Nanobody design against a Bacillales azobenzene reductase

This site on azobenzene reductase from Bacillales poses a mixed chemical problem: a binder must cover exposed hydrophobic side chains while accommodating the charges and backbone groups around them. All structures and outcomes here are computed, with no laboratory measurement.

Target: MKVMVVAGSAREKSNTRGLAQTIKNHLEQLGVDVLFFDAGIHELPIYKGGTEAEHPNVMQLTRYAEEADAFFVCTPEYHSGMSGALKNAFDFLNGDYFRGKPAMIAAVGGGGKGGINALNDLRTVLRALYAFVLPEQYITDAVCYNDRCELVHEDSRTKLNDMAQQLVRVTEALGK

Starting nanobody: EVQLVESGGGLVQAGGSLRLSCVASGIDFDDDGLAWYRQPPGNERDWVATIIGDRIGYADSVKGRFTVSRDNAKNTLYLQMNSLEPEDTATYYCWDQNYEIWGQGTLVTVSS

Co-folded model of the target and the binder:
């Protein structure tokens, strides 16, 4: 089983990367082969519908999306939406990569229950790409992370582990 | 107004069967990803089954006993539950992924 985990922030120092890394570690503990895509490391050109699609990082993005059996997508909340880097990544993809595949989503909010608008935006985009986005979702706040952007909040780690297990169960059950 | 309405719950003895229905109004199911979840008393909502196009998946605890199906002409999702056990006692919910809505639930009680 292969799960694509997406760290949807282009920032060099990012709690979103820490969120995605926690999910990656949980999935690996379940024996999953994780295809880890980091928007801050695998910089993408801006989508224009042209030859920029041949960029090595775009080809890696599309290869990971094609090979994945399921997705776990992480985003910060920027201006009540997903990051621009994450949206640009999806502009290179189409429904053939996602159709019939389960997905889970999580966000890093700014506190005070921020992050829900980014998740609503992300669900809209993933549904337009024909992913089956499970109803389970989670929002972390900045206080959940240490100074190295590692997720240290125990309840959040437990909830994300439960979500990782559920994604694997649904993905296996949908297998033919 | 967009709604999902579950029905067909009730009290049944262990080993019995029930058929749950989930009827949509104000939307069409079409090819939407649909799911059944259940909430046992005092517990969190737990995944039961998913149908996406022609693909169907079941939780291990119900596989072989429960069958999900859909009738798009009637805009209805079904859950046929056979060989019911007391552990199947829960409020059963349907969920439409496209509209992100839950039904209000139907209670199933399985007695010994």
């Amino acid at each position: 089983m292969k799960v694509m985990v997406v760290a949807g922030s282009a920032r060099e120092k990012s709690n979103t990367r820490g969120l995605a890394q926690t999910i990656k570690n949980h999935l690996e503990q379940l024996g999953v082969d994780v295809l880890f895509f980091d928007a801050g490391i695998h910089e993408l050109p801006i989508y224009k519908g042209g030859t920029e699609a041949e960029h090595p990082n775009v080809m890696q993005l599309t290869r990971y999306a094609e090979e994945a059996d399921a997705f776990f997508v992480c985003t910060p909340e920027y201006h009540s939406g997903m990051s621009g880097a994450l949206k640009n990544a999806f502009d290179f993809l189409n429904g053939d990569y996602f159709r019939g595949k389960p997905a889970m989503i999580a966000a890093v909010g700014g506190g005070g229950k921020g992050g829900i608008n980014a998740l609503n935006d992300l669900r809209t985009v993933l549904r337009a790409l024909y992913a089956f986005v499970l109803p389970e979702q989670y929002i972390t706040d900045a206080v959940c992370y240490n100074d190295r952007c590692e997720l240290v909040h125990e309840d959040s780690r437990t909830k994300l582990n439960d979500m990782a297990q559920q994604l694997v169960r649904v993905t296996e059950a949908l297998g033919k | 107004e967009v709604q999902l309405v579950e029905s067909g719950g009730g009290l049944v003895q262990a080993g019995g069967s029930l058929r749950l229905s989930c009827v949509a109004s104000g939307i069409d199911f079409d090819d939407d990803g649909l799911a059944w979840y259940r909430q046992p008393p005092g517990n969190e909502r737990d995944w039961v089954a998913t149908i996406i196009g022609d693909r169907i998946g079941y939780a291990d605890s119900v596989k072989g006993r429960f069958t999900v199906s859909r009738d798009n002409a009637k805009n209805t999702l079904y859950l046929q539950m056979n060989s019911l056990e007391p552990e199947d006692t829960a409020t059963y919910y349907c969920w439409d992924q496209n509209y992100e809505i839950w039904g209000q639930g139907t209670l199933v009680t399985v007695s010994s």

Initially, the binder's Thr50, Ile52, Trp95 and Gln97 surround target Phe132, while its framework rests against target Pro135 and the helix carrying Val170. All mutations are in the binder.

Candidate 1. Applied to the starting design, Arg55→Ser/Gln97→Lys is predicted to disfavor binding strongly. Beforehand, binder Arg55 hydrogen-bonds to the backbone of target Gly100 and Leu174, and binder Gln97 lies against target Arg127. The variant has no reliable pose. Lost hydrogen bonds or repulsion between lysine and arginine could be responsible.

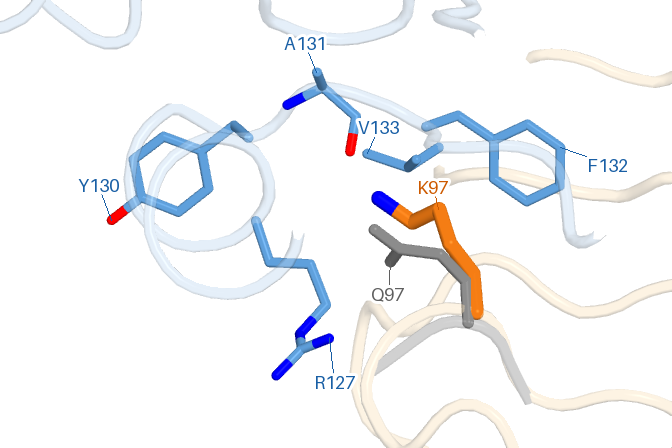
Gln97→Lys overlaid on the earlier pose, with the old side chain gray, the new one orange and target residues, including Arg127 and Phe132, blue. These views use one predicted model apiece and draw its polar contacts as dashes; some don't hold up in repeat predictions, and the text doesn't count them.

Candidate 2. Asn98→Glu/Glu100→Asp leaves predicted binding about unchanged and is not kept. In CDR3, position 98 retains its hydrogen bond to target Arg127, which uses the binder's backbone. The shorter acid at 100 moves its salt bridge from target Arg127 to Arg123.

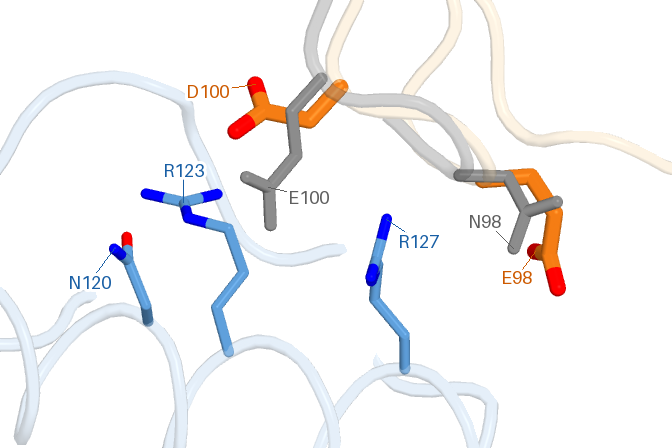
Asn98→Glu/Glu100→Asp beside target Arg123 and Arg127.

Candidate 3. The prediction for Gly57→Phe is that binding is sharply down. This CDR2 glycine only grazes target Ala173 and Leu174, and the variant cannot be placed confidently. The ring may lack room, or the loop may need glycine's flexibility.

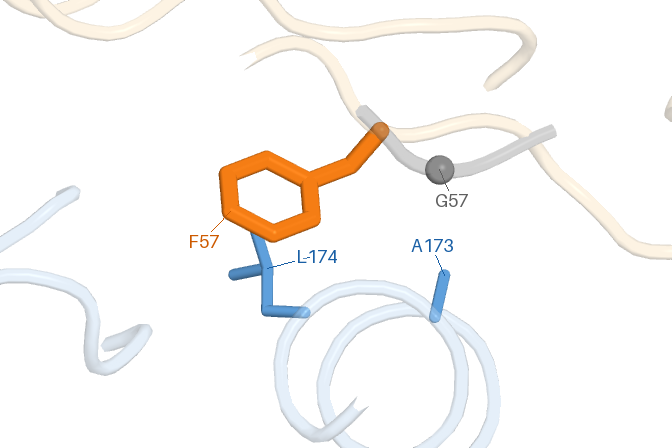
Gly57→Phe beside target Ala173 and Leu174.

Candidate 4. For Arg55→Glu/Ile56→Gly, we expect weaker binding than for the best design so far. No dependable pose emerges. Glutamate cannot donate arginine's hydrogen bonds to the target backbone, and replacing binder Ile56, which hardly meets the target, could loosen CDR2.

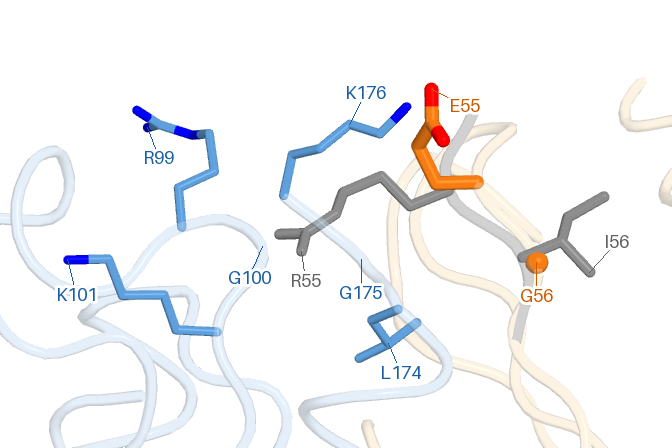
Arg55→Glu/Ile56→Gly near target Gly100, Leu174 and Lys176.

Candidate 5. As modelled, Arg55→Phe/Gly57→Asp/Trp95→Ile probably impairs recognition severely. It removes the arginine's hydrogen-bond donors, the glycine, and the indole lying on target Phe132 and Pro135. The resulting pose is uncertain, and the three effects cannot be separated.

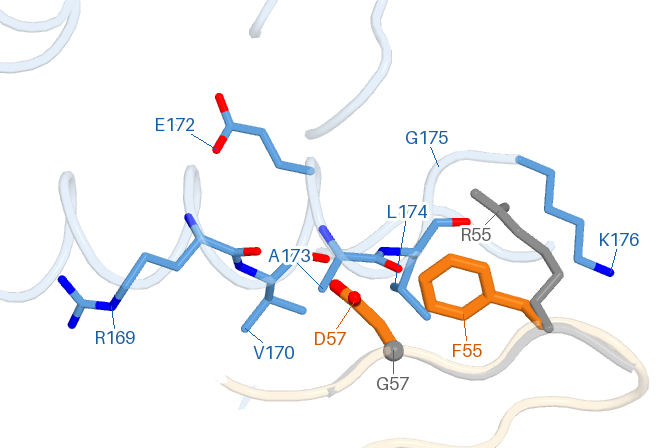
Arg55→Phe/Gly57→Asp overlaid on the earlier pose near target Ala173 and Leu174.

Candidate 6. Applied to the best design so far, Gln97→Ser is predicted to favor binding and is carried forward. Serine still touches target Phe132 but gives up contact with target Arg127 and a hydrogen bond to the target's Ala131 backbone. Binder Glu100 gains a salt bridge to target Arg123, so the smaller residue may let CDR3 settle more comfortably.

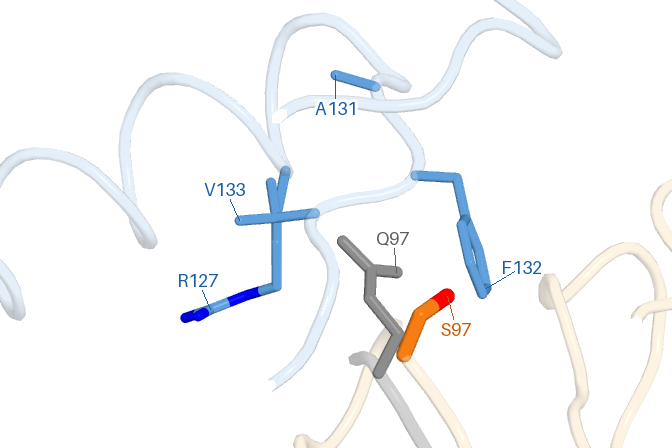
Gln97→Ser beside target Arg127, Ala131 and Phe132.

Candidate 7. Ile52→Leu/Ile56→Thr strengthens predicted binding, and both mutations stay. Leucine meets the same target residues as before, Gly100, Phe132 and Leu174, while threonine remains peripheral. Binder Glu100 loses its new bridge to target Arg123. These contacts do not explain the gain.

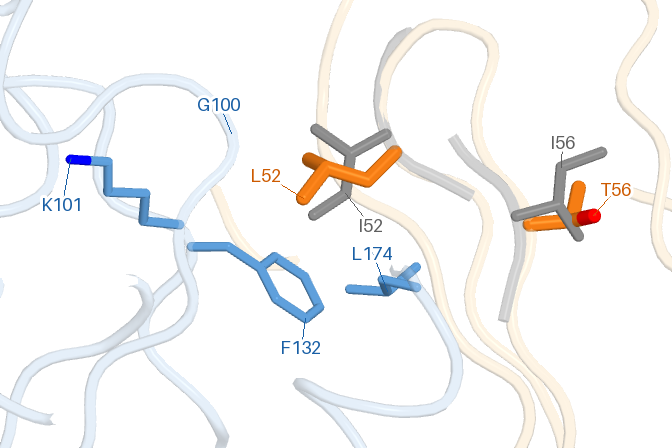
Ile52→Leu/Ile56→Thr near target Gly100, Phe132 and Leu174.

Candidate 8. For Asp32→Tyr/Ser97→Met/Asn98→Lys, computed binding is far down. Beforehand, binder Asp32 has no stable contact, Ser97 touches target Phe132, and Asn98 engages target Arg127. The variant finds no convincing pose, perhaps because methionine crowds the loop or lysine repels the arginine.

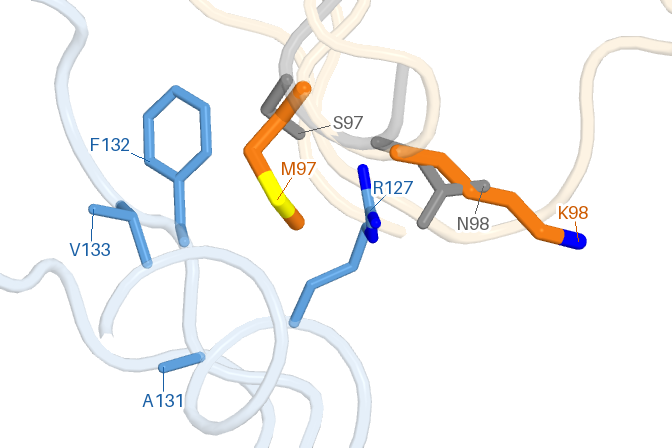
Ser97→Met/Asn98→Lys beside target Arg127 and Phe132.

Candidate 9. With Asp31→Glu/Thr56→Met/Gly57→Leu, we expect much weaker binding than with the best design so far. Binder Asp31 has no lasting contact, and positions 56 and 57 only skim target Ala173 and Leu174. The variant's placement is unreliable. Replacing the glycine is a plausible cause, as in candidate 3, but is not isolated here.

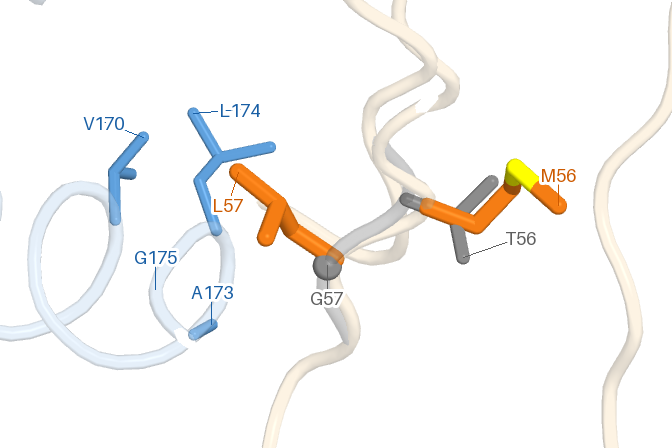
Thr56→Met/Gly57→Leu overlaid on the earlier pose near target Ala173 and Leu174.

Candidate 10. By prediction, Arg55→Lys/Gly57→Arg probably impairs recognition greatly. Binder Arg55 had bonded to the backbone of target Gly100, and no trustworthy pose remains. Lysine preserves the charge but not the hydrogen-bond geometry, while arginine at 57 may crowd the target helix.

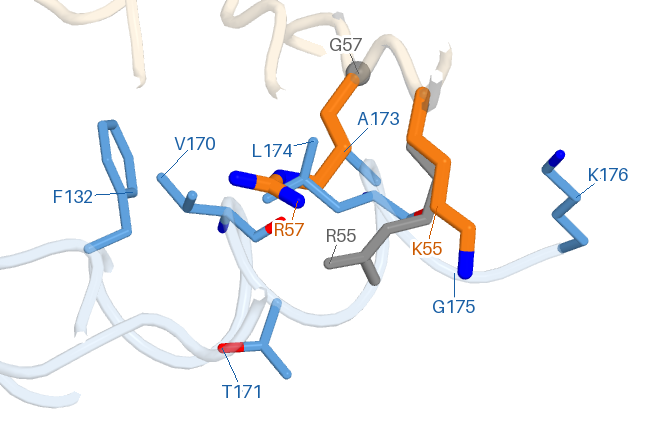
Arg55→Lys/Gly57→Arg overlaid on the earlier pose near target Val170, Ala173 and Leu174.

Candidate 11. Applied to the best design so far, Asp54→Ser/Trp95→Tyr strongly disfavors modelled binding. Neither residue at binder position 54 holds a contact. Tyrosine stays against target Pro135 and adds a hydrogen bond to the target's Val133 backbone, while binder Glu100 regains its bridge to target Arg123. The added contacts leave the loss unexplained.

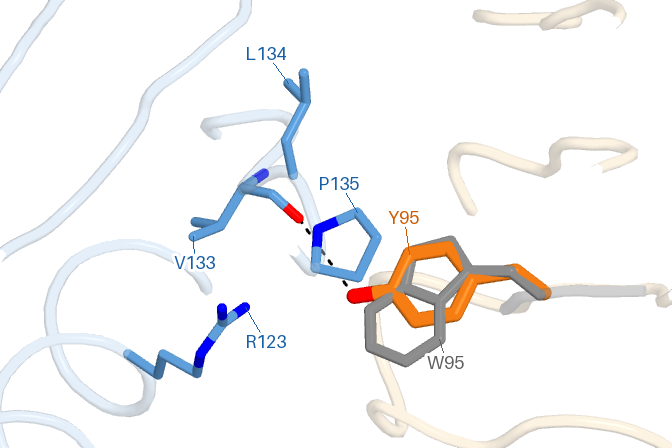
Trp95→Tyr beside target Val133, Leu134 and Pro135.

Candidate 12. Arg55→Lys alone weakens predicted binding. Lysine rests on target Leu174 but loses the hydrogen bond to the target's Gly100 backbone, suggesting that the guanidinium group matters beyond its charge. The milder loss compared with candidate 10 implies that Gly57→Arg adds harm there.

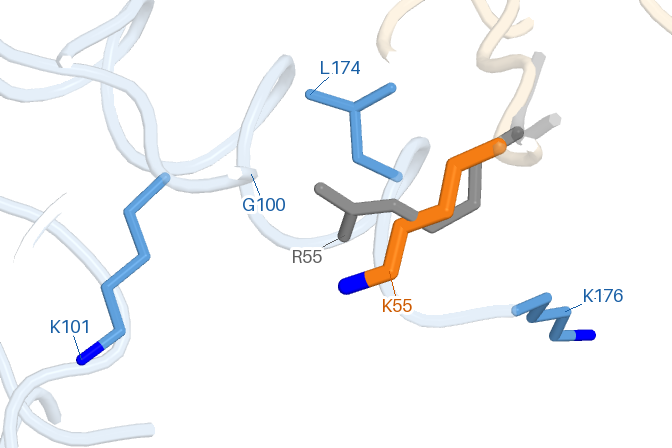
Arg55→Lys beside target Gly100 and Leu174.

Candidate 13. The call for Trp95→Tyr alone is that predicted binding is steeply down. Contacts change as in candidate 11, so this mutation suffices for a large loss. The broad indole probably covers the nonpolar surface around target Pro135 in a way that tyrosine's extra hydrogen bond cannot replace.

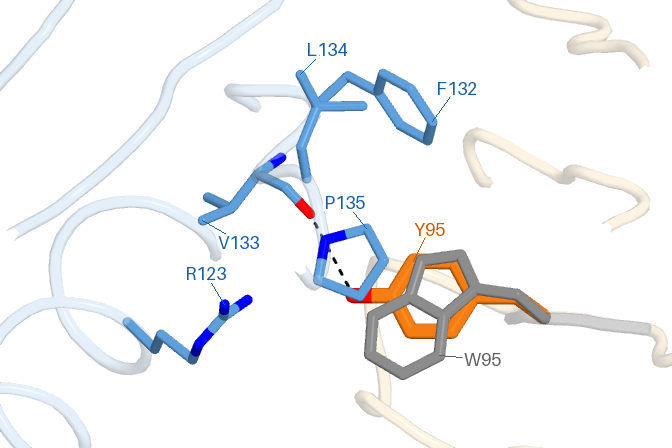
Trp95→Tyr beside target Phe132, Val133 and Pro135.

Candidate 14. For Glu100→Asp, we expect stronger binding than for the best design so far, and it is kept. The salt bridge shifts from target Arg127 to Arg123. Binder Asn98 stops leaning on target Arg127, while binder Trp95 gains contact with target Phe132 and Leu134. The shorter acid may seat CDR3 better. Its neutral showing in candidate 2 could reflect the accompanying Asn98→Glu or the earlier background.

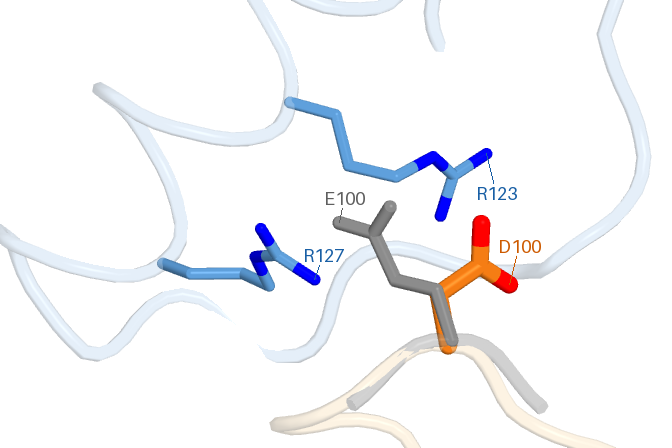
Glu100→Asp beside target Arg123 and Arg127.

Candidate 15. As modelled, Gly33→Val/Asp100→Glu probably impairs recognition. The nanobody adopts a different pose: position 33 leaves the edge of target Phe132 for target Pro56 and Gln60, and position 100 trades target Arg123 for His42. Because glutamate is compatible with the original pose in earlier designs, valine's bulk is the likelier cause of the move.

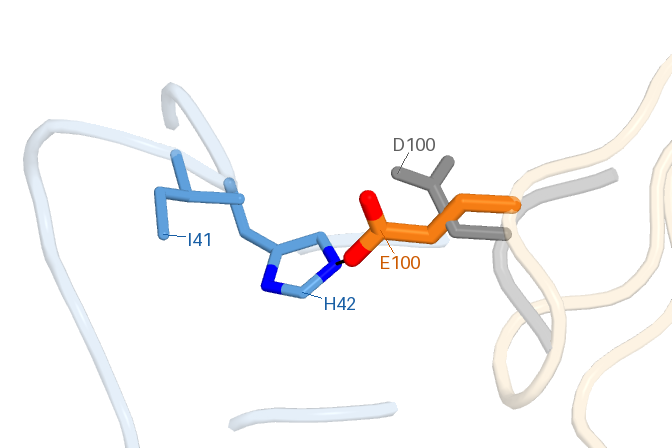
Asp100→Glu near target Ile41 and His42, with the old binder overlaid on the new pose.

Candidate 16. Applied to the best design so far, Asp32→Gly/Leu34→Met/Asn98→Val is predicted to favor binding and is retained. In CDR1, position 32 still has no persistent contact and position 34 only brushes target Phe132. Position 98 loses its backbone hydrogen bond to target Arg127. Elsewhere, binder Trp47 gains contact with target Gln166, and binder Arg55 bonds to the backbone of target Leu174. The benefit may be indirect and cannot be assigned to one mutation.

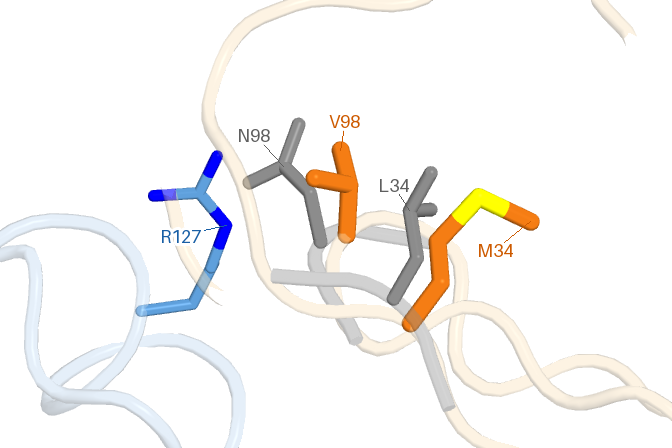
Leu34→Met/Asn98→Val with target Arg127.

Candidate 16 is the best design overall, with a confidently modelled interface and far better predicted binding than the start. It carries Asp32→Gly/Leu34→Met/Ile52→Leu/Ile56→Thr/Gln97→Ser/Asn98→Val/Glu100→Asp.

Final nanobody: EVQLVESGGGLVQAGGSLRLSCVASGIDFDDGGMAWYRQPPGNERDWVATILGDRTGYADSVKGRFTVSRDNAKNTLYLQMNSLEPEDTATYYCWDSVYDIWGQGTLVTVSS

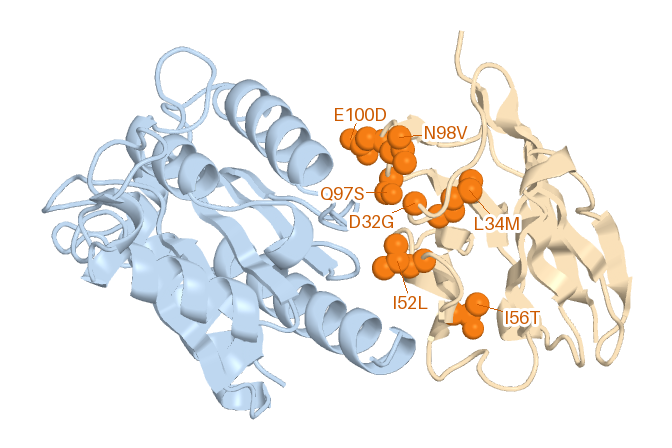
The final complex, with the target pale blue, the binder pale orange and side chains that differ from the start as orange spheres.

The predictions favor a binder that covers the target's hydrophobic patch broadly. Binder Trp95 spans target Phe132, Leu134 and Pro135, supported at the proline by framework Tyr37 and Trp102. Binder Thr50 and an aliphatic residue at 52 cover target Phe132 and Leu174, a small serine at 97 adjoins the phenylalanine, and binder Trp47 lies on target Gln166 and Val170.

Around the patch, they favor arginine at 55 to bond with the backbone of target Gly100, Leu174 and Gly175, and aspartate at 100 to pair with target Arg123. Framework Tyr37 also hydrogen-bonds to target Glu136, and framework Glu44 pairs with target Lys159. The predictions argue against replacing binder Arg55 or Trp95, even conservatively, and against adding a side chain at Gly57. Less certainly, since the evidence comes from combined mutations, they disfavor bulk at binder position 33 and lysine at 97 or 98.